The starting design is an antibody Fv modelled against a Tat pathway signal protein from Rhodospirillales.

Target: MFRRFAIRHAALAAVAACAVALPAAAQSSNPDFRLNNNSGQTVNEVYVSSSSDQNWGRDRLGQNVLPPGQSIVISLPAGQCVNDLRIVFANGRAQERRQVNTCNLTDINVQ

Starting design: VH: EVQLVESGGGLVQPGGSLRLSCAASGLTFSKYFTSWVRQAPGKGLEWVSVFYADGSTNNADSVKGRFTISRDNSKNTLYLQMNSLRAEDTAVYYCARYGGLGGMDVWGQGTTVTVSS VL: DIQMTQSPSSLSASVGDRVTITCRASQSFDSEYNWYQQKPGKAPKLLIYATSYLQSGVPSRFSGSGSGTDFTLTISSLQPEDFAIYYCQEYDSDDGVFTFGPGTKVDIK

In silico complex, binder last:
């Protein structure tokens, strides 16, 4: 089971050498994404919350599980782009990902 | 309301056997993993055994080879089969669910096992 | 093979005091650390999970902190109902092992 992993020296700043003249990156305000279970293990619980929120909220699977090879769409409030994820497997292990910008992706693969 | 209720405790002689039950209401064992935790008189908490949602299990070294944890999904009940009991197994036995966010967040009230000649 | 210690083993304090209990693991792991309160004749009750998260229904005077091998439970203003034994607990999901600390008894003066 992954723990709540404090990201040490989380990329504090890709102080981009990329120049000031670049247009602003187009970023969707739609944070929704598809979670794909590519781990080979059943996922029993899924938690997704804003990275600014200390509260994980409810299990997104409710009474269901996510078997290997299956997917679920995670809906989030428009404009809530930076999120933390916690994935709990049927064998008692968990994975966490923190500071994930879900507005610039469509899919997250659990491996 | 979520509840866990242990039963099956009693007095037993050394070398004997006993089977504890943990009946759940308001939660399903098939989705969550649950442990037996024991407490000898006047002593601290000691983890005994876990049953994971996928059916895998693990026992504390102190009970390996003697205790077996199992689950009956149709009865929503967890069992602890205790064989070759010893005086040091005397304790209150709790059934406790481990929450998906962490911590044993649901506990039963315990069942007492006394191993004495 | 994790050993857990708690300090102090017991303490007495007055209502309103700030109380700090320390838990140490013999090794530093990617583990989950939890705190429980147990009153005489009762089952344990979860107070803090994953080092610092307050369990629902637990008063805000309880807080947890720590990193590496050192973890702390703090009661910011001790109340008469806080008379209990407090246990820390580590869960190592890689090995499937749960380890409790030996407990700290808190008495109210």
């Amino acid at each position: 089971m992954f723990r709540r992993f404090a990201i040490r020296h989380a990329a504090l700043a890709a102080v981009a050498a990329c120049a000031v003249a670049l247009p602003a990156a187009a970023q969707s305000s739609n944070p929704d994404f598809r979670l794909n279970n590519n781990s080979g293990q059943t996922v029993n619980e899924v938690y997704v919350s804003s990275s600014s929120d200390q509260n994980w909220g409810r299990d997104r699977l409710g009474q269901n599980v996510l078997p290997p090879g299956q997917s679920i769409v995670i809906s989030l409030p428009a404009g809530q782009c930076v999120n933390d994820l916690r994935i709990v497997f049927a064998n008692g292990r968990a994975q966490e990902r923190r500071q994930v910008n879900t507005c610039n992706l469509t899919d997250i693969n659990v491996q | 309301e979520v509840q866990l209720v242990e039963s099956g405790g009693g007095l037993v002689q050394p070398g004997g056997s006993l089977r504890l039950s943990c009946a759940a209401s308001g939660l399903t064992f098939s989705k969550y993993f649950t442990s037996w935790v024991r407490q000898a008189p006047g002593k601290g908490l000691e983890w005994v055994s876990v049953f994971y949602a996928d059916g895998s299990t693990n026992n504390a070294d102190s009970v390996k080879g003697r205790f077996t944890i199992s689950r009956d999904n149709s009865k929503n009940t967890l069992y602890l089969q205790m064989n070759s009991l010893r005086a040091e197994d005397t304790a209150v036995y709790y059934c406790a669910r481990y929450g998906g966010l962490g911590g044993m967040d649901v506990w039963g009230q315990g069942t007492t096992v006394t191993v004495s000649s | 093979d994790i050993q857990m210690t708690q300090s102090p083993s017991s303490l007495s304090a007055s209502v309103g005091d700030r109380v700090t209990i320390t838990c140490r693991a013999s090794q530093s792991f990617d583990s989950e650390y939890n705190w429980y309160q147990q009153k005489p004749g009762k089952a344990p009750k979860l107070l803090i999970y994953a080092t610092s998260y307050l369990q629902s229904g637990v008063p805000s005077r309880f807080s947890g902190s720590g990193s590496g091998t050192d973890f702390t439970l703090t009661i910011s203003s001790l109340q008469p109902e806080d008379f209990a034994i407090y246990y820390c607990q580590e869960y190592d999901s890689d090995d499937g092992v749960f380890t409790f600390g030996p407990g700290t008894k808190v008495d109210i003066k």

Numbering is sequential along each chain. Binder residues are labelled VH or VL, and unlabelled residues belong to the target. All structures and binding outcomes are a model's predictions, not measurements.

The Fv sits across several target strands and their adjoining loops. VH K31 forms a salt bridge with D59 and hydrogen bonds with the backbones of N44, G62 and N64. CDR-H2 lies against the loop at A90 and N91, while VH L101 rests on Y47 and W56. Both chains engage R86, through the VH G100 backbone and the VL E32 carboxylate.

## Variant 1

In VH F33Y + VH D54T + VL E32R + VL Y91F, the original residues contact G92, the A90 loop, R86 and the G92 backbone, respectively. Predicted binding suffers greatly, and no reliable pose emerges. Placing arginine opposite R86 probably turns attraction into repulsion, though the other mutations may contribute.

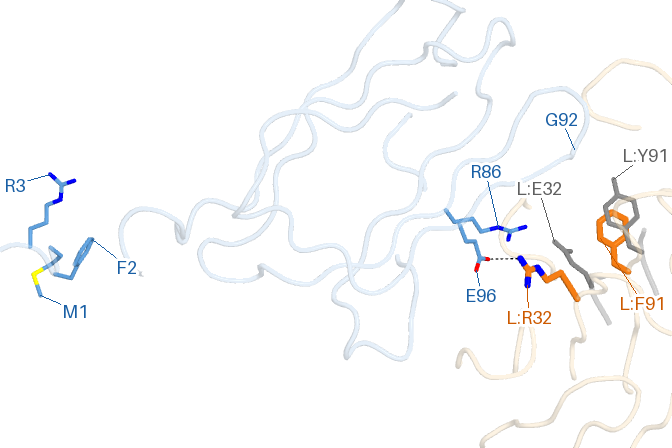
VL E32R + VL Y91F near R86 and G92, with old side chains gray, new ones orange and target residues blue. In every panel, a dashed line is a polar contact in that particular model; only those that persist from model to model count as bonds in the text.

## Variant 2

The binder is altered by VH F33I + VL G96S. The phenylalanine lies against G92, while the glycine has no stable contact. The modelled grip tightens, and this becomes the baseline.

VH I33 only grazes G92, and VL S96 makes no lasting contact, but the pose shifts and VH Y32 now meets E45. Removing the bulky ring may let the Fv settle differently, although neither mutation is tested alone.

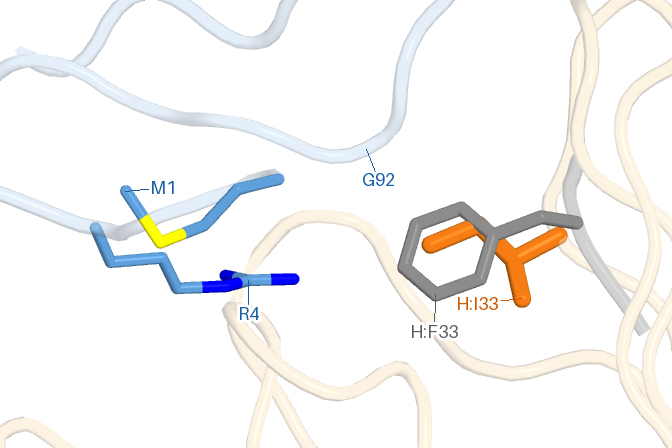
VH F33I near G92.

## Variant 3

VL D30Y + VL Y53R replaces an aspartate that brushes R3 and R4 and a tyrosine now hydrogen-bonded to R98. This sequence is predicted to bind far more loosely, with no dependable pose. A new positive charge beside R98 is a plausible cause.

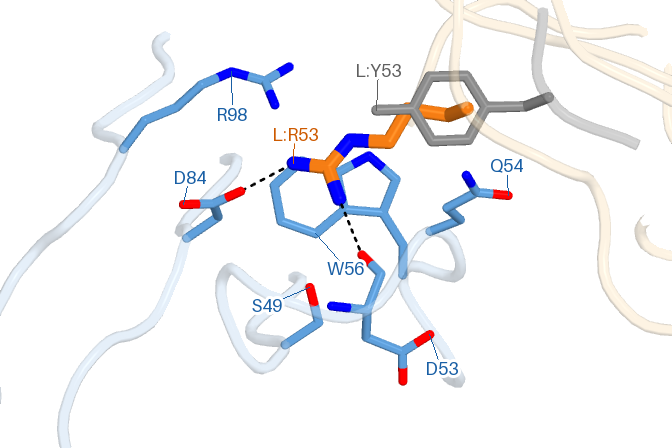
VL Y53R near Q54, W56 and R98.

## Variant 4

VH D54M + VH S56Y + VH G100V + VL E32W changes an A90 loop contact, a serine without a partner, and both residues holding R86. Computed binding suffers severely, leaving the pose uncertain. Tryptophan cannot keep the salt bridge, and valine may crowd the backbone's approach to R86.

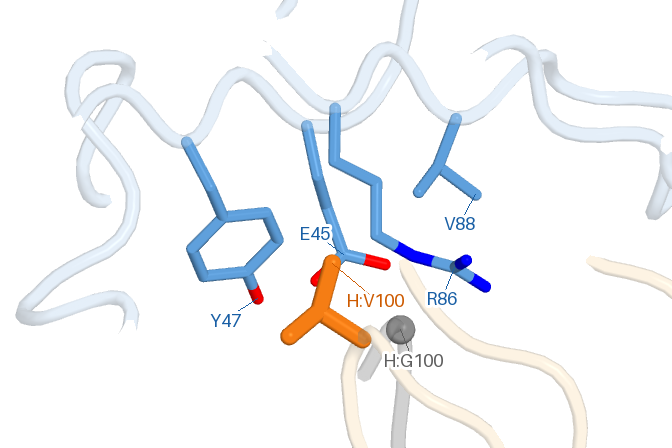
VH G100V near Y47, R86 and V88, overlaid on the baseline pose.

## Variant 5

The mutations are VH D54Q + VH G100R + VH L101Y + VL Y53S, at positions touching the A90 loop, R86, the Y47/W56 pair and R98. The predicted grip loosens greatly. New contacts cannot be assigned, but arginine plausibly brings unwelcome bulk and like charge toward R86.

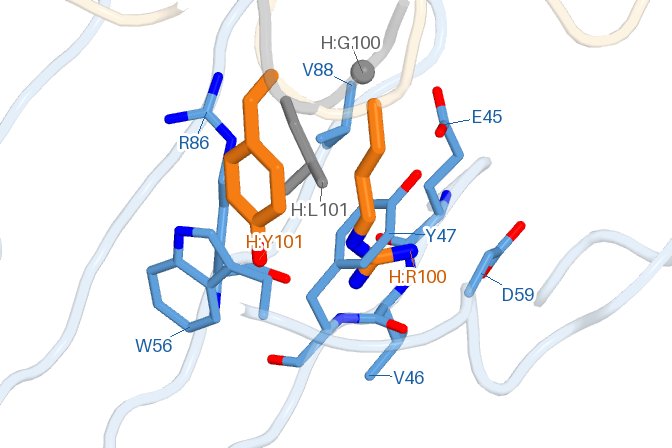
VH G100R + VH L101Y near Y47, W56 and R86, overlaid on the baseline pose.

## Variant 6

In VH L27F + VL Y91F + VL S93N + VL D94I, only the tyrosine and serine originally reach the target: both skim G92, and the serine also R4. The variant is expected to bind much more loosely and has no clear pose. Such light contacts do not explain the loss.

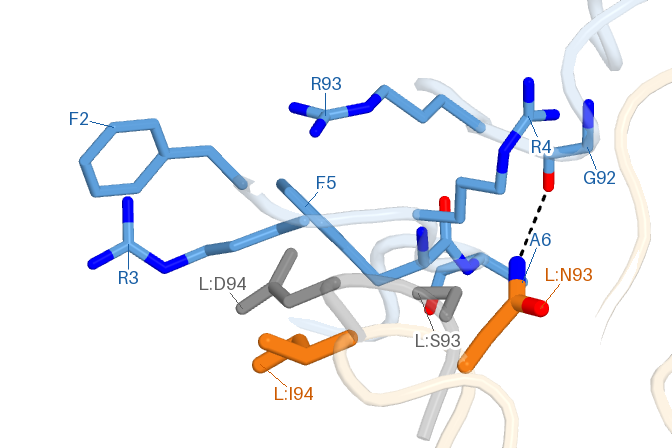
VL S93N + VL D94I near R4, G92 and R93.

## Variant 7

VH K31F + VL Y53D replaces the lysine linking N44, D59, G62 and N64, along with the tyrosine bonded to R98. Modelled binding suffers sharply, and the placement becomes uncertain. A phenyl ring offers neither charge nor hydrogen-bond donors, so the lysine's polar network is probably lost.

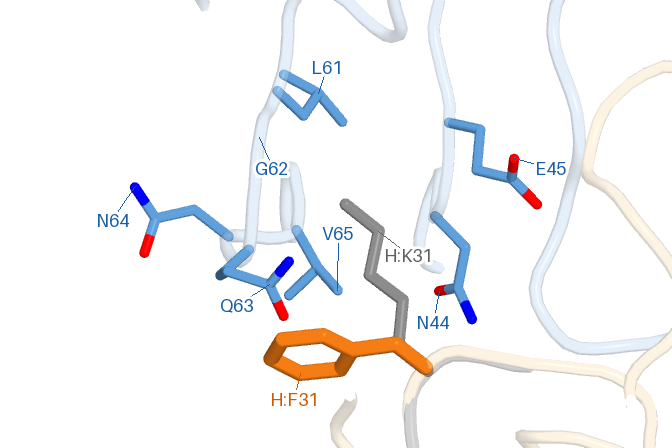
VH K31F near N44, G62 and N64, overlaid on the baseline pose.

## Variant 8

The binder receives VH K31G + VH G100A, changing that same lysine and the glycine bonded to R86. Its computed grip is greatly loosened, with no trustworthy pose. Losing the lysine side chain could suffice, so the cost of alanine's methyl group remains unknown.

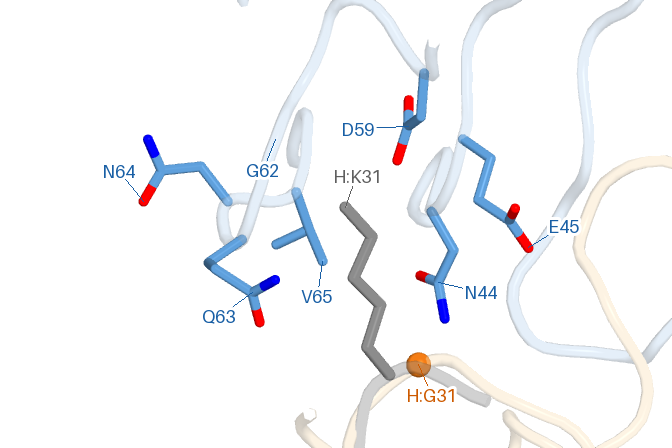
VH K31G near N44, D59 and N64, overlaid on the baseline pose.

## Variant 9

VH S56V + VH Y98I changes two residues without steady target contacts. The sequence is predicted to bind far more loosely.

Neither new residue engages the target, but the pose moves. VH T28, VH K31 and VH G100 gain contacts with Q63, N64 and E45, respectively. Meanwhile VH Y52 leaves G92, VH D54 loses its backbone bond to A90, and VL E32 loses its salt bridge to R86. The replaced residues may support the binding loops indirectly.

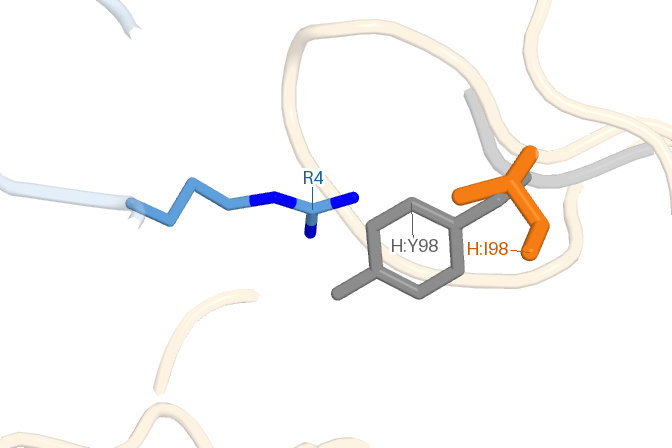
VH Y98I with target R4.

## Variant 10

VH I33L + VL E32D alters a light G92 contact and the R86 salt bridge. Predicted binding suffers heavily, and no convincing pose remains. Aspartate keeps the charge but is one methylene shorter and may not reach R86; leucine's different branching could also matter.

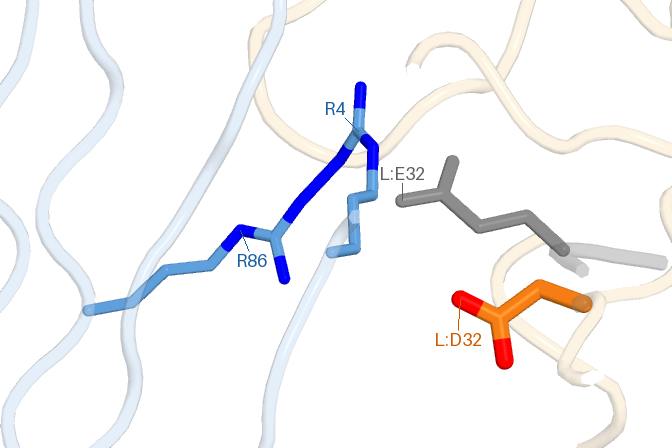
VL E32D near R4 and R86, overlaid on the baseline pose.

## Variant 11

VH Y52F + VL Y91F removes two hydroxyls, from a ring lying against N91 and G92 and another grazing G92. The modelled grip loosens. The pose shifts, and neither phenylalanine holds a steady contact. One hydroxyl or both may help position the rings, but this pair cannot distinguish them.

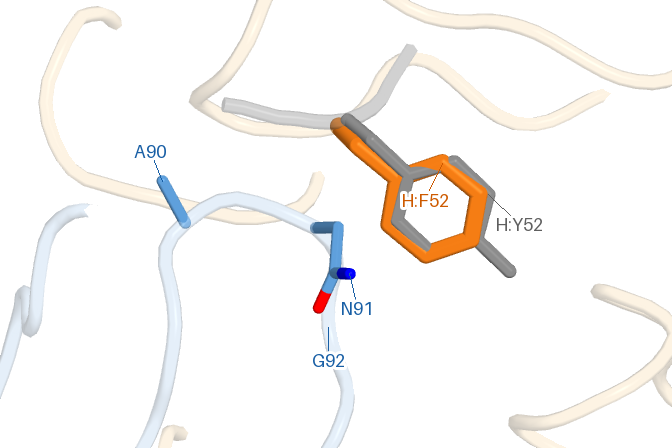
VH Y52F near A90, N91 and G92.

## Variant 12

VH G100I + VL D30Q replaces the glycine bonded to R86 and the aspartate brushing R3 and R4. The variant is computed to bind much more loosely, without a settled pose. A branched side chain probably fits poorly where the backbone runs so close to the target.

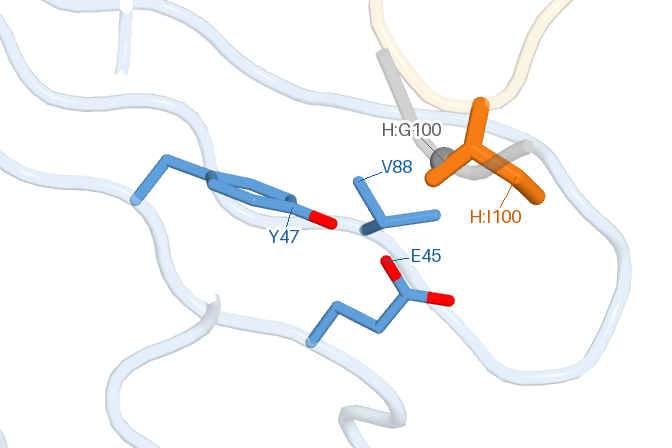
VH G100I near E45, Y47 and V88.

## Variant 13

VH K31Q + VH Y52V + VH D54S + VH S56N changes the D59 partner, two residues lining A90 to G92, and a noncontacting serine. Expected binding suffers greatly, and the contacts are unresolved. Glutamine lacks lysine's charge, while valine and serine probably cover less of the loop.

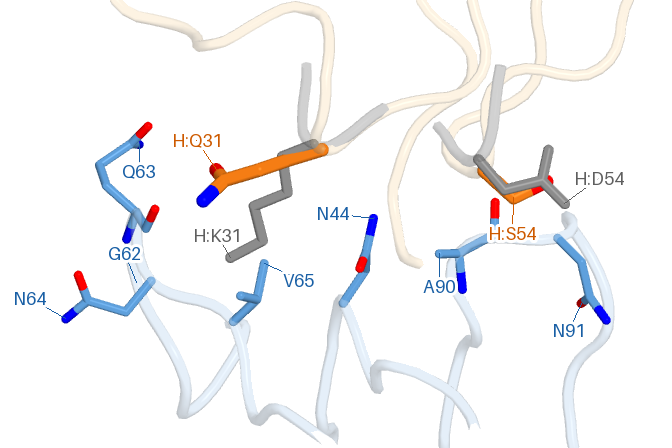
VH K31Q + VH D54S near N44, N64, A90 and N91, overlaid on the baseline pose.

## Variant 14

The binder is altered by VL D30P + VL Y53P, where it lightly touches R3 and R4 and hydrogen-bonds to R98. Its predicted grip is thereby loosened. Neither proline maintains a target contact, and losing the R98 bond is a likely cost.

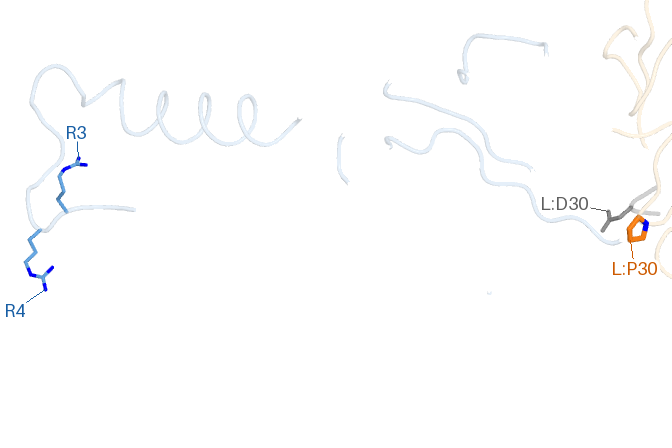
VL D30P near R3 and R4.

## Variant 15

In VH Y32H + VH Y52F + VL D30G + VL T51I, the first tyrosine meets E45 and the second N91 and G92. The aspartate skims R3 and R4, and the threonine has no steady partner. This sequence is predicted to bind more tightly and becomes the baseline.

VH F52 keeps both contacts, while the other three new residues make no stable ones. The contacts do not explain the gain. They do suggest that the VH Y52 hydroxyl is dispensable, which casts suspicion on VL Y91F in variant 11.

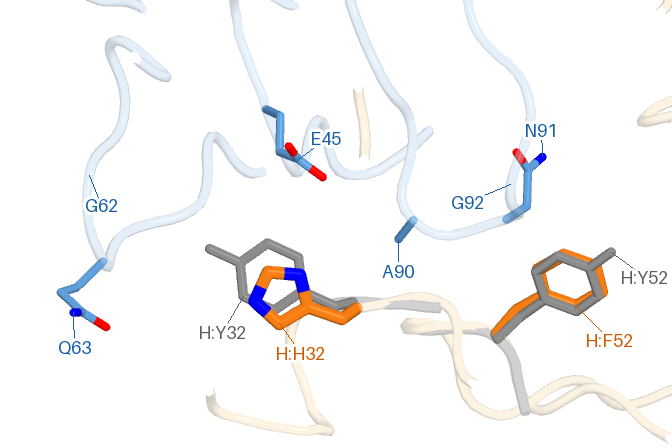
VH Y32H + VH Y52F near E45, N91 and G92.

## Variant 16

VH I33A + VH F52T + VH A53G + VL S93Y changes three residues covering A90 to G92 and a serine now against R93. Modelled binding suffers severely, with no reliable placement. Shrinking three neighbouring side chains likely strips away packing around the loop.

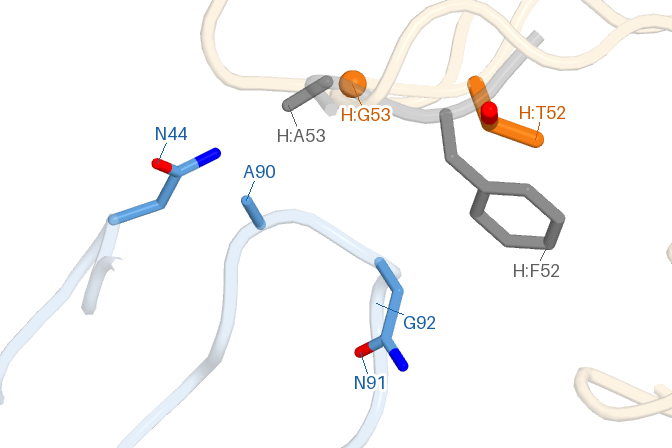
VH F52T + VH A53G near A90, N91 and G92.

## Variant 17

The binder receives VH K31T + VH G100M + VL Y91T + VL S93E, at contacts with the D59 region, R86, the G92 backbone and R93. Its computed grip loosens greatly, and the pose is undetermined. The threonines are probably too short to replace the lysine and tyrosine bonds, and methionine may add crowding.

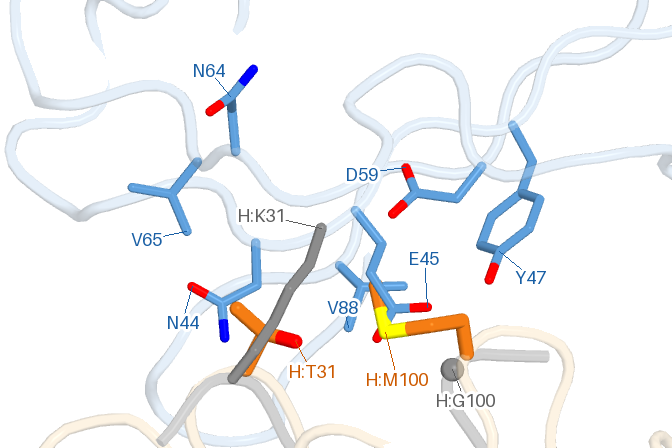
VH K31T + VH G100M near N44, Y47 and D59, overlaid on the baseline pose.

## Variant 18

VH I33Y + VH F52S + VH L101Y + VL E32I replaces the partners of G92, N91, the Y47/W56 pair and R86. The sequence is expected to bind far more loosely and yields no credible pose. Isoleucine cannot form the salt bridge, and the changes in size may spoil the packing.

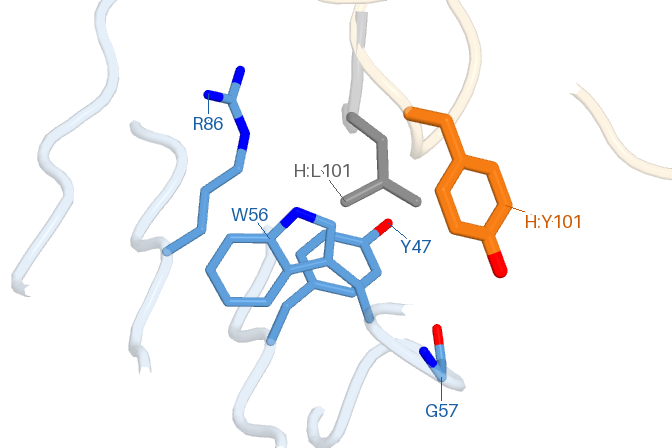
VH L101Y near Y47 and W56, overlaid on the baseline pose.

## What the target favors

The best design is variant 15, carrying VH Y32H + VH F33I + VH Y52F + VL D30G + VL T51I + VL G96S. Its predicted binding is far better than that of the starting design, and its interface is modelled with moderate confidence.

Final design: VH: EVQLVESGGGLVQPGGSLRLSCAASGLTFSKHITSWVRQAPGKGLEWVSVFFADGSTNNADSVKGRFTISRDNSKNTLYLQMNSLRAEDTAVYYCARYGGLGGMDVWGQGTTVTVSS VL: DIQMTQSPSSLSASVGDRVTITCRASQSFGSEYNWYQQKPGKAPKLLIYAISYLQSGVPSRFSGSGSGTDFTLTISSLQPEDFAIYYCQEYDSDDSVFTFGPGTKVDIK

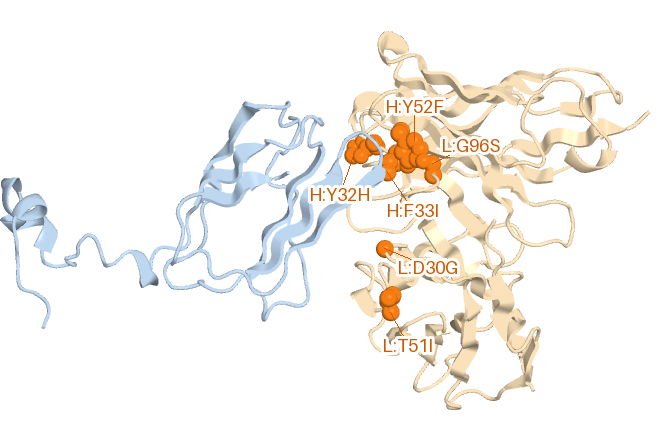
The final complex, with the target pale blue, the binder pale orange and side chains that differ from the start as orange spheres.

Every variant combines mutations, so preferences at single positions are inferences. The predictions favor keeping the polar anchors: lysine at VH 31 for D59 and nearby backbone groups, and glycine at VH 100 with glutamate at VL 32 for R86. Tyrosines at VL 53 and VL 91 supply hydrogen bonds to R98 and the G92 backbone. At R93, VL S93 provides packing and VL D94 a salt bridge.

Around A90 to G92, the predictions favor close, largely nonpolar packing from isoleucine at VH 33 and an aromatic ring at VH 52, with VH A53 and VH D54 bonding backbone to backbone with A90. Leucine at VH 101 suits the aromatic pair Y47 and W56.

They disfavor removing the anchoring lysine, adding bulk at VH 100, shortening or neutralizing VL E32, and placing positive charge opposite R86 or R98. Lightly engaged positions such as VL 30 offer some freedom, but even mutations outside the contact surface can unsettle the modelled pose.